Designing a minibinder for a Caenorhabditis helicase domain protein

The target is the helicase superfamily 3 single-stranded DNA/RNA virus domain-containing protein from Caenorhabditis.

Target sequence: MVLRLSWQSTILVVGPSGQGKSTLARQIVEQRNTIFDANSKVCFWYYDTFESVPDSLKNRPEILLREGLPNLEELKKYKDQQAMVVIDDLMTKIDQNSGMERLVSVLAHHYNMTIMFLLHTIFYSKVIRNLRLQASYIILFKNNADKSSVSCLGSQLMPGQCKTFLAVYKDATSQPYTYLLIDLHKNCPDELRLRDNILPSKITHVFIPKS

Starting minibinder: DDDAADRAIEKIEEPQPNGKGQPRGYIAVTRRKDDDGNSSIRVTLVIREKSDDIYAASIQELGSNDPRRDNLDRIYRLMLDVMSLLIRLIRDNN

Structure prediction before any mutation:
Amino acid sequence: MVLRLSWQSTILVVGPSGQGKSTLARQIVEQRNTIFDANSKVCFWYYDTFESVPDSLKNRPEILLREGLPNLEELKKYKDQQAMVVIDDLMTKIDQNSGMERLVSVLAHHYNMTIMFLLHTIFYSKVIRNLRLQASYIILFKNNADKSSVSCLGSQLMPGQCKTFLAVYKDATSQPYTYLLIDLHKNCPDELRLRDNILPSKITHVFIPKS
Amino acid sequence: DDDAADRAIEKIEEPQPNGKGQPRGYIAVTRRKDDDGNSSIRVTLVIREKSDDIYAASIQELGSNDPRRDNLDRIYRLMLDVMSLLIRLIRDNN
């Protein structure tokens, strides 16, 4: 891995079922202290159904499995451990919770935590759209069924250069289980925002628009 | 170690059949062996034309499991800053 991701971040991992979203999330959790500038001791994994949780996470004492949405009172007890918080496929419950934006802000700014959302889309609801505006990183898997959402995102991130964005996205997602990283962190140089692979010991491509 | 860098340079600089994707530049960050260790870590950066509208920079890391990872991260960040400046210079000259 060439560039570590910043801790205290909000990460959106976006893609349909079967594209590698859960596999990447597990790999990020397992290697989080190499991927991020962090010394994380614990990970909370919030799920909708227990059967959807990767089996390799079910036997680890540092992985705290929880059904439903996060409880701020419980998470407060872990603020000294640089916990990672994963919210796995809870889009309907997220939409029903008006406090989700405040939760993200508290975890990042007051609890020194990184939160990762696993989502099918980023244009589902007003709550999801607001989470996107707070995201430090967006990871996009291939989505053959909803190309309009990727195009809309490209028009917002690269006004007047949406075709270039779509070409980068298509290239980055051209192989099975590959993805585009969009680095929206305030400290990222503009030339480095579009990348692929974030996992250690692999080649990373940075895609730079010529104009 | 030096041989590995030379092989990486040779592979990256090979012409592409369609004329696109030829290297525009090469940067390597090499970490020397210390008196206590025998590992050599290299970071190779290649900047290529991907299409008429896109440059792609390929970044390859060898020996990433070094216990002195924090120092490597500082070197990587400096190299990425240099890469940003180099890309801007290439873009300005085209």
């Amino acid at each position: 891995m060439v560039l570590r991701l910043s801790w205290q971040s909000t990460i959106l991992v976006v893609g349909p079922s079967g594209q590698g979203k859960s596999t990447l999330a597990r790999q990020i959790v397992e290697q989080r202290n190499t991927i991020f500038d962090a010394n994380s001791k614990v990970c909370f994994w919030y799920y909708d159904t227990f059967e959807s949780v990767p089996d390799s996470l079910k036997n680890r004492p540092e992985i705290l499995l929880r059904e439903g949405l996060p409880n701020l009172e419980e998470l407060k007890k872990y603020k000294d451990q640089q916990a990672m918080v994963v919210i796995d496929d809870l889009m309907t419950k997220i939409d029903q919770n008006s406090g989700m934006e405040r939760l993200v802000s508290v975890l990042a700014h007051h609890y020194n935590m990184t939160i990762m959302f696993l989502l099918h889309t980023i244009f589902y609801s007003k709550v999801i759209r607001n989470l996107r505006l707070q995201a430090s990183y967006i990871i996009l898997f291939k989505n053959n069924a909803d190309k309009s959402s990727v195009s809309c995102l490209g028009s917002q991130l690269m006004p007047g250069q949406c075709k270039t964005f779509l070409a980068v996205y298509k290239d980055a997602t051209s192989q099975p289980y590959t993805y585009l990283l969009i680095d929206l962190h305030k400290n990222c140089p503009d030339e480095l925002r579009l990348r692929d692979n974030i996992l250690p010991s692999k080649i990373t491509h940075v895609f730079i628009p010529k104009s | 170690d030096d041989d590995a860098a030379d092989r990486a340079i040779e592979k990256i600089e090979e012409p592409q059949p369609n004329g696109k994707g030829q290297p525009r530049g090469y940067i390597a960050v090499t970490r020397r062996k210390d008196d206590d260790g025998n590992s050599s870590i290299r970071v190779t950066l290649v900047i290529r034309e991907k299409s008429d509208d896109i440059y792609a920079a390929s970044i390859q890391e060898l020996g990433s499991n070094d216990p002195r990872r924090d120092n490597l991260d500082r070197i990587y960040r400096l190299m990425l800053d240099v890469m940003s400046l180099l890309i801007r210079l290439i873009r300005d000259n085209n």

Every structure and effect on binding described here comes from computation, not from experiment.

Design 1. Problem: Should the binder mutations alanine 56 to valine, serine 58 to isoleucine and tyrosine 76 to methionine go into affinity maturation? Solution: Yes; they are predicted to boost binding. The starting binder has no reliable placement, but this one docks. On its fourth strand, Val56 rests against target His205 and Phe207, and Ile58 against His205. On its helix, Met76 meets target Val2. Branched, nonpolar side chains plausibly suit the strand and cover those rings, though no mutation can claim the gain alone. This becomes the current lead.

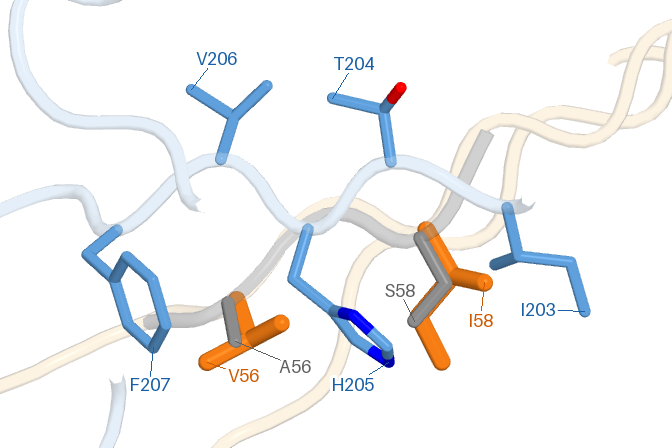
Binder serine 58 to isoleucine and alanine 56 to valine beside target His205 and Phe207, with old side chains gray, new ones orange and target residues blue. Here and below, any dashes link polar atoms that lie close in one sampled model; the text counts only contacts that most of the models share.

Design 2. Problem: What is the expected effect of glutamate 49 to aspartate, aspartate 52 to tryptophan and valine 56 to proline? Solution: Binding is likely impaired relative to the current lead, which stays. No dependable pose emerges. In the lead, binder Glu49 forms a salt bridge with target Lys210, and binder Asp52 hydrogen-bonds to that lysine through its backbone. Shortening the acid or crowding the loop could disturb this, while proline may distort the strand facing target His205 and Phe207.

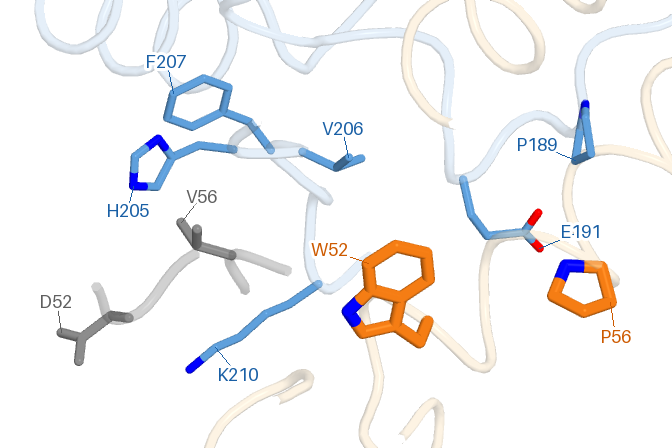
Valine 56 to proline and aspartate 52 to tryptophan, overlaid on the earlier pose near target His205, Phe207 and Lys210.

Design 3. Problem: Are tyrosine 55 to aspartate and valine 56 to leucine deleterious? Solution: Yes, the pair is predicted to be deleterious, and is dropped. The binder's placement becomes uncertain. Its Tyr55 had paired backbones with target Ile208 and leaned on target Lys210. Aspartate is a poor strand former, and leucine may fit target His205 and Phe207 less neatly than valine. Either could be responsible.

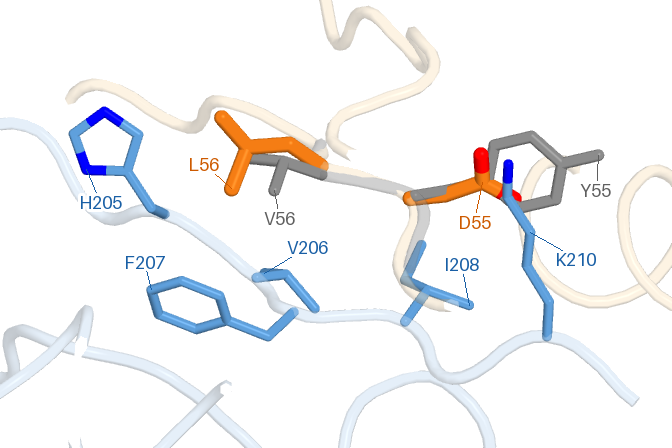
Tyrosine 55 to aspartate and valine 56 to leucine near target His205, Phe207, Ile208 and Lys210.

Design 4. Problem: Should glutamate 49 to arginine, glutamate 61 to glutamine and methionine 83 to valine be carried forward? Solution: No; they seem to undermine predicted binding. The model cannot settle on a pose. Arginine puts a positive charge where binder Glu49 attracted target Lys210. Binder Glu61 had touched target Val2, and binder Met83 had reached target Leu192, which a short valine might miss. The three effects cannot be separated.

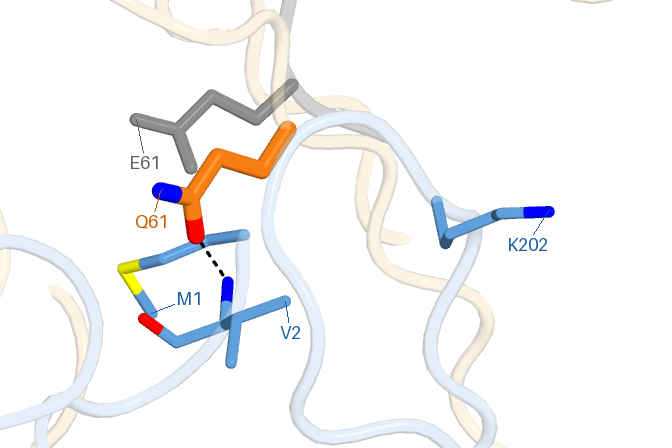
Glutamate 61 to glutamine near target Met1, Val2 and Lys202.

Design 5. Problem: How is tyrosine 55 to leucine expected to compare with the current lead? Solution: Binding is likely improved, making this the new lead. Binder Leu55 keeps the backbone hydrogen bond with target Ile208 and the contact with target Lys210, and now also nestles against Ile208. Binder Met76 picks up target Met1. As the only mutation, leucine earns the credit, perhaps because a compact aliphatic group fits here better than an aromatic ring.

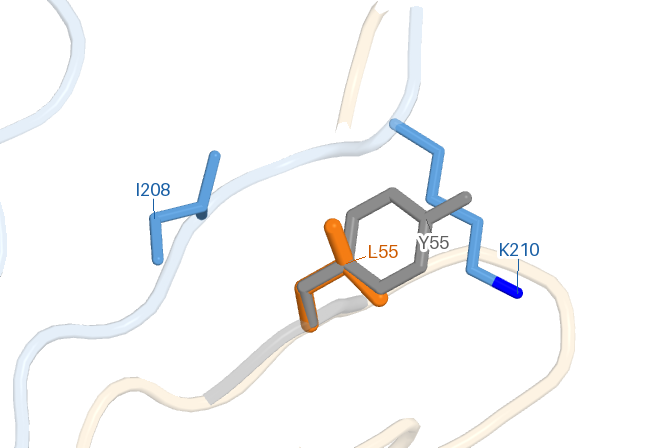
Tyrosine 55 to leucine beside target Ile208 and Lys210.

Design 6. Problem: Do isoleucine 54 to leucine and methionine 76 to phenylalanine harm binding? Solution: No; together they are predicted to be advantageous, and both join the lead. Binder Ile54 touched target Thr164 and Val168. Leucine keeps Val168 and trades Thr164 for Phe207 and Ile208, a more hydrophobic setting. Binder Phe76 meets target Met1 and Val2 as methionine did, but with a larger, stiffer surface. Binder Arg91 also gains a salt bridge with target Glu191, so the benefit may have several sources.

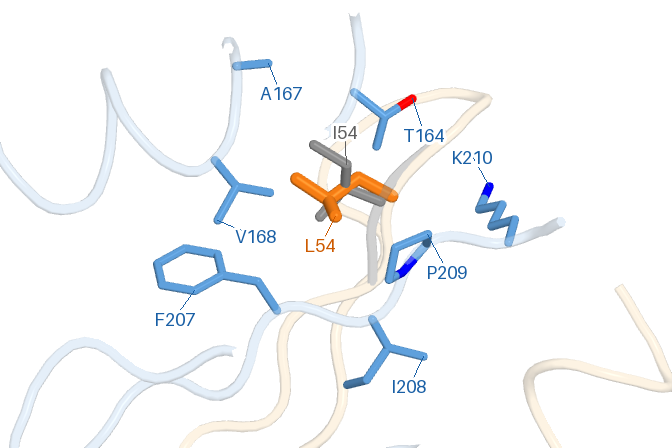
Isoleucine 54 to leucine among target Thr164, Val168, Phe207 and Ile208.

Design 7. Problem: Do glutamine 60 to glutamate and serine 84 to arginine belong in the maturation round? Solution: Yes; they appear to strengthen modelled binding, and this becomes the current lead. Binder Ser84 touched target Pro189 and hydrogen-bonded to target Glu191. Arginine instead lies along Glu191 and forms a salt bridge with it. Binder position 60 stays against target Ile203. Elsewhere, binder Arg69 pairs with target Asp37, while binder Leu55 loses its packing against target Ile208. Better charge matching is a plausible explanation, although neither mutation is tested alone.

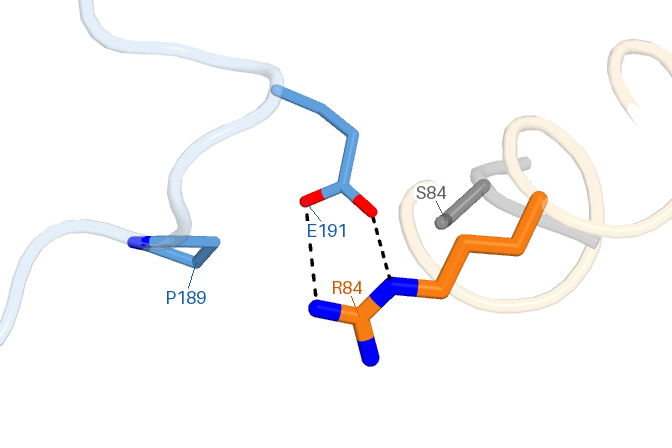
Serine 84 to arginine near target Pro189 and Glu191, with the old binder overlaid on the new pose.

Design 8. Problem: What outcome is expected from aspartate 53 to isoleucine with leucine 55 to tyrosine? Solution: Binding is likely to be severely impaired, so neither is kept. The pose shifts. Binder Ile53 leaves target Lys210 for the patch of Thr164, Ala167, Val168 and Phe207, and binder Tyr55 turns to target Asp171 and Phe207. The backbone bonds to target Lys210 and Ile208 pass from binder positions 53 and 55 to 52 and 54, suggesting that the strand slips by one residue. Binder Lys50 also loses its salt bridge with target Asp171.

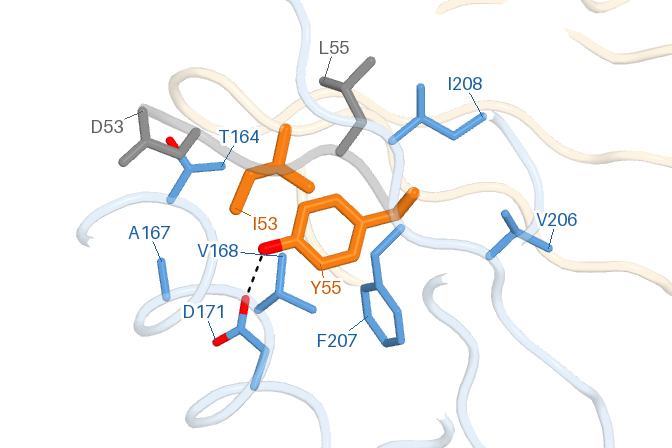
Aspartate 53 to isoleucine and leucine 55 to tyrosine near target Val168, Asp171 and Phe207, with the old binder overlaid on the new pose.

Design 9. Problem: Is it deleterious to combine glutamate 49 to arginine, aspartate 53 to isoleucine and isoleucine 75 to valine? Solution: Yes, strongly so in the prediction, and the lead stands. No trustworthy pose remains. Binder positions 49 and 53 both held target Lys210, through a salt bridge and backbone pairing respectively, so reversing one charge and removing the other may unsettle this end. Valine also trims the binder side chain that touched target Val2.

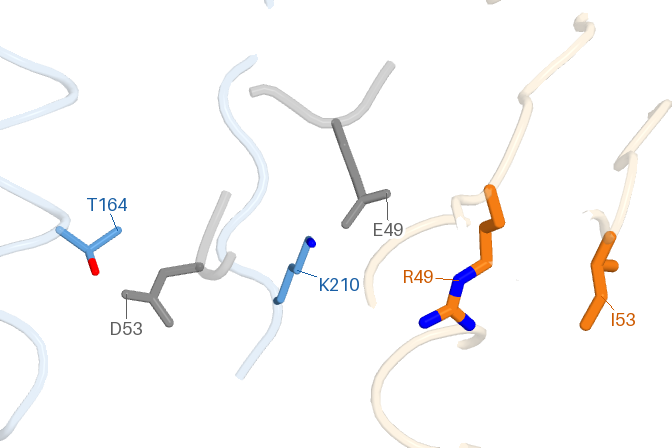
Aspartate 53 to isoleucine and glutamate 49 to arginine, overlaid on the earlier pose near target Thr164 and Lys210.

Design 10. Problem: Should aspartate 53 to isoleucine go forward on its own? Solution: No; it seems to undermine predicted binding badly. Binder Ile53 settles against target Ala167, Val168 and Phe207, while binder Leu54 leaves Val168 and Phe207 and pairs backbones with target Ile208. This mutation alone therefore reproduces the slip. A greasy side chain in this loop apparently competes for Leu54's site, whereas aspartate has little reason to enter it.

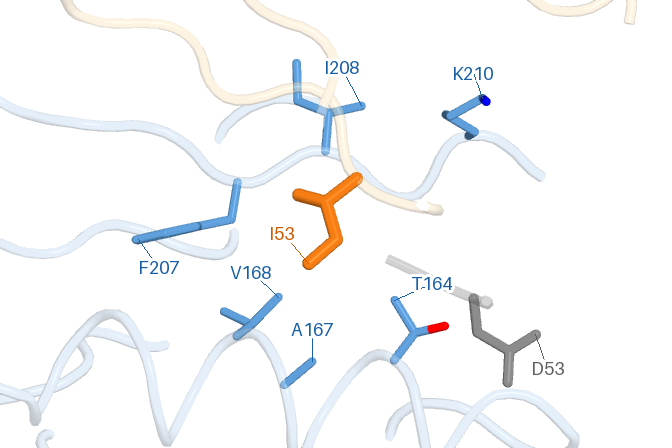
Aspartate 53 to isoleucine near target Ala167, Val168 and Phe207, with the old binder overlaid on the new pose.

Design 11. Problem: How are leucine 55 to tyrosine, alanine 57 to histidine and isoleucine 59 to methionine expected to fare? Solution: Binding is likely much poorer than the current lead's, and the set is discarded. The binder has no convincing placement. In the lead, these residues pair backbones with target Ile208, Val206 and Thr204 respectively, and binder Ile59 also presses against Val206. All three point from the same face of the strand, so bulkier or longer replacements may keep the backbones apart.

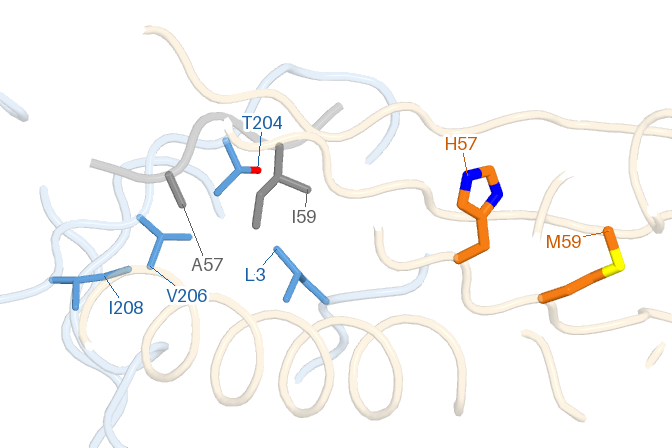
Isoleucine 59 to methionine and alanine 57 to histidine, overlaid on the earlier pose near target Leu3, Thr204, Val206 and Ile208.

Design 12. Problem: Does aspartate 53 to isoleucine with asparagine 93 to alanine damage binding? Solution: Yes, the predicted damage is large, and the lead is unchanged. Binder position 93, at the helix's end, has no consistent target contact either way. Binder Ile53 again displaces Leu54 from target Val168 and Phe207, just as it does alone.

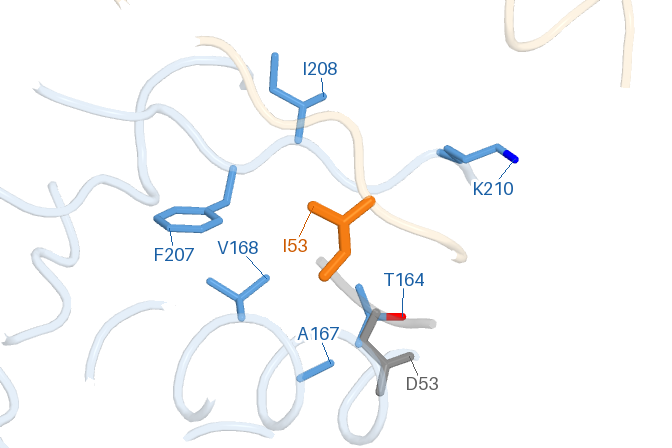
Aspartate 53 to isoleucine beside target Val168, Phe207 and Lys210, with the old binder overlaid on the new pose.

Design 13. Problem: Should glutamine 22 to glutamate and alanine 57 to valine enter affinity maturation? Solution: No; computed binding falls sharply. Binder loop position 22 makes no lasting target contact, and binder Val57 keeps the backbone bond with target Val206. Some contacts appear elsewhere, but the binder's Leu72, Ile75 and Phe76 lose target Arg4, Val2 and Pro189 respectively. The extra bulk of valine may nudge the helix, though the contacts give no clear cause.

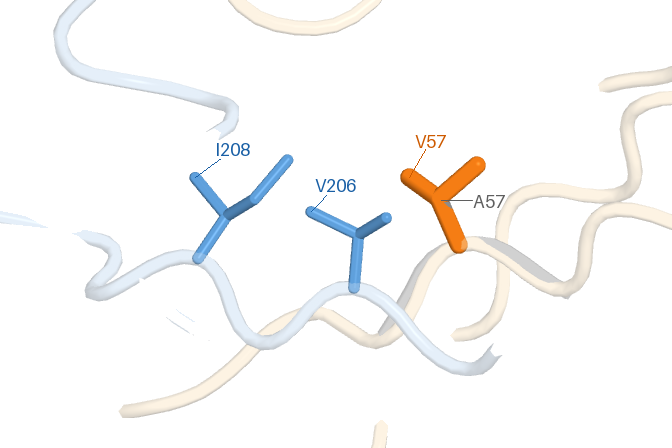
Alanine 57 to valine beside target Val206 and Ile208.

Design 14. Problem: What is expected of leucine 55 to tyrosine with arginine 69 to aspartate? Solution: Binding is likely far weaker than the current lead's, so both are left out. Binder Tyr55 keeps leucine's contacts with target Ile208 and Lys210. Binder position 69 loses its salt bridge with target Asp37, but also sheds a positive charge close to target Arg4. The binder's helix gives up contacts with target Val2, Leu3 and Arg4 and gains others around Glu191. Design 5 makes tyrosine a suspect, but this pair does not isolate it.

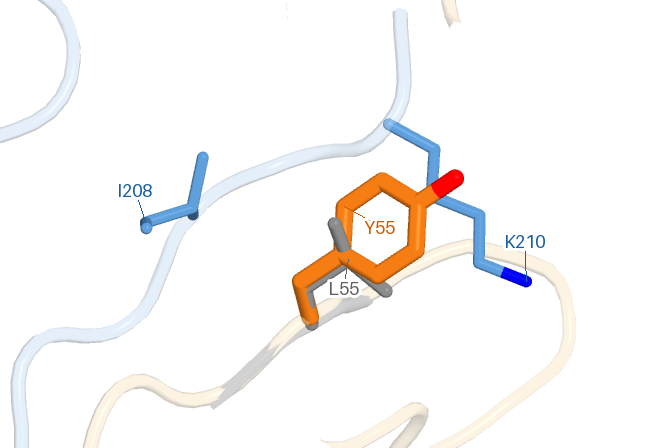
Leucine 55 to tyrosine beside target Ile208 and Lys210.

Design 15. Problem: Are aspartate 53 to isoleucine and isoleucine 87 to valine deleterious together? Solution: Yes, they are predicted to be highly deleterious, and neither is adopted. Binder Val87 still touches target Ile208, as isoleucine did. Binder Ile53 moves onto target Ala167, Val168 and Phe207, and the strand slips again, which is probably enough to explain the loss.

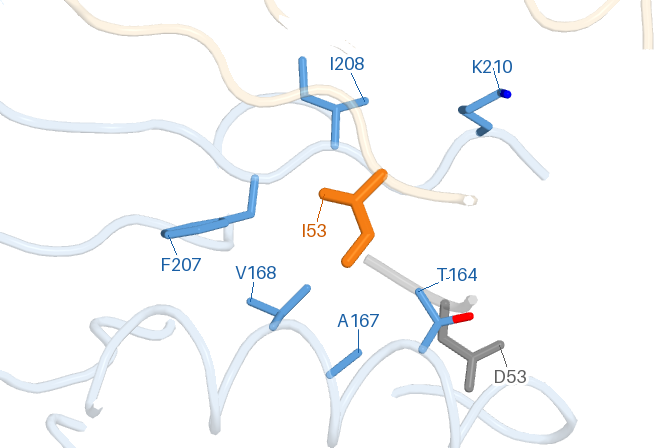
Aspartate 53 to isoleucine near target Ala167, Val168 and Ile208, with the old binder overlaid on the new pose.

Design 16. Problem: Should proline 17 to alanine and arginine 69 to aspartate go into the maturation round? Solution: They are optional; predicted binding seems about the same, and the current lead stays. Binder loop position 17 has no regular target contact before or after. Binder Asp69 has none either, so losing the bridge to target Asp37 may be offset by relieving repulsion from target Arg4. This points toward Tyr55 as the main liability in design 14.

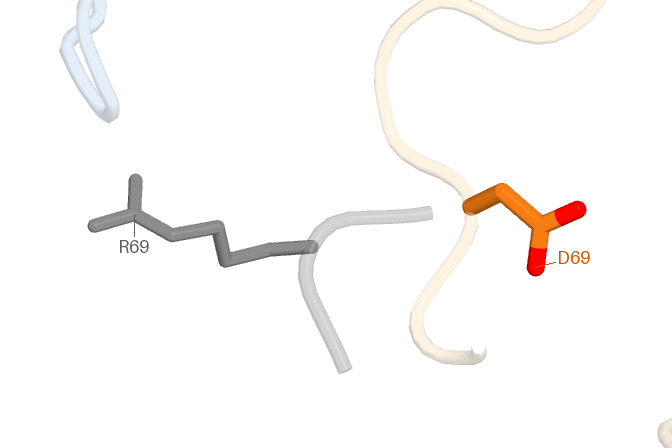
Arginine 69 to aspartate, with the old binder overlaid on the new pose and no target residue near enough to draw.

The best overall is design 7, which accumulates the mutations of designs 1, 5, 6 and 7. It has a confidently modelled interface and is predicted to bind far better than the start.

Final minibinder: DDDAADRAIEKIEEPQPNGKGQPRGYIAVTRRKDDDGNSSIRVTLVIREKSDDLLVAIIEELGSNDPRRDNLDRIFRLMLDVMRLLIRLIRDNN

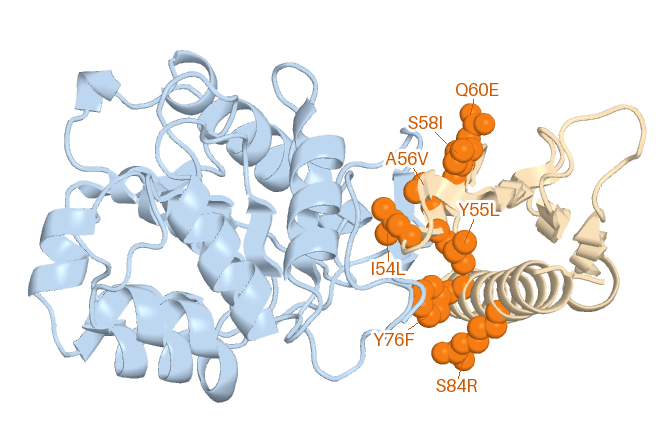
The final complex, with the target pale blue, the binder pale orange and side chains that differ from the start as orange spheres.

The predictions favor a binder strand whose positions 55, 57 and 59 pair with the backbone of target Ile208, Val206 and Thr204. Its side chains do best when aliphatic: binder Leu54 against target Val168 and Phe207, Val56 and Ile58 over target His205, leucine at 55, and probably a small alanine at 57. On the binder's helix, the favored design has Phe76 against target Val2, Leu3, Pro189 and Leu192, with Met83 and Ile87 covering target Ile208. It also matches charges, pairing binder Glu49, Lys50, Asp73 and Arg84 with target Lys210, Asp171, Arg4 and Glu191 respectively, while binder Arg69 looks dispensable.

The clearest thing to avoid is isoleucine in place of binder Asp53, which appears to pull the strand out of register. Tyrosine at binder position 55 is also disfavored. Larger residues at 57, proline or leucine at 56 and replacements for Glu49 deserve caution, though they are tested only alongside other mutations.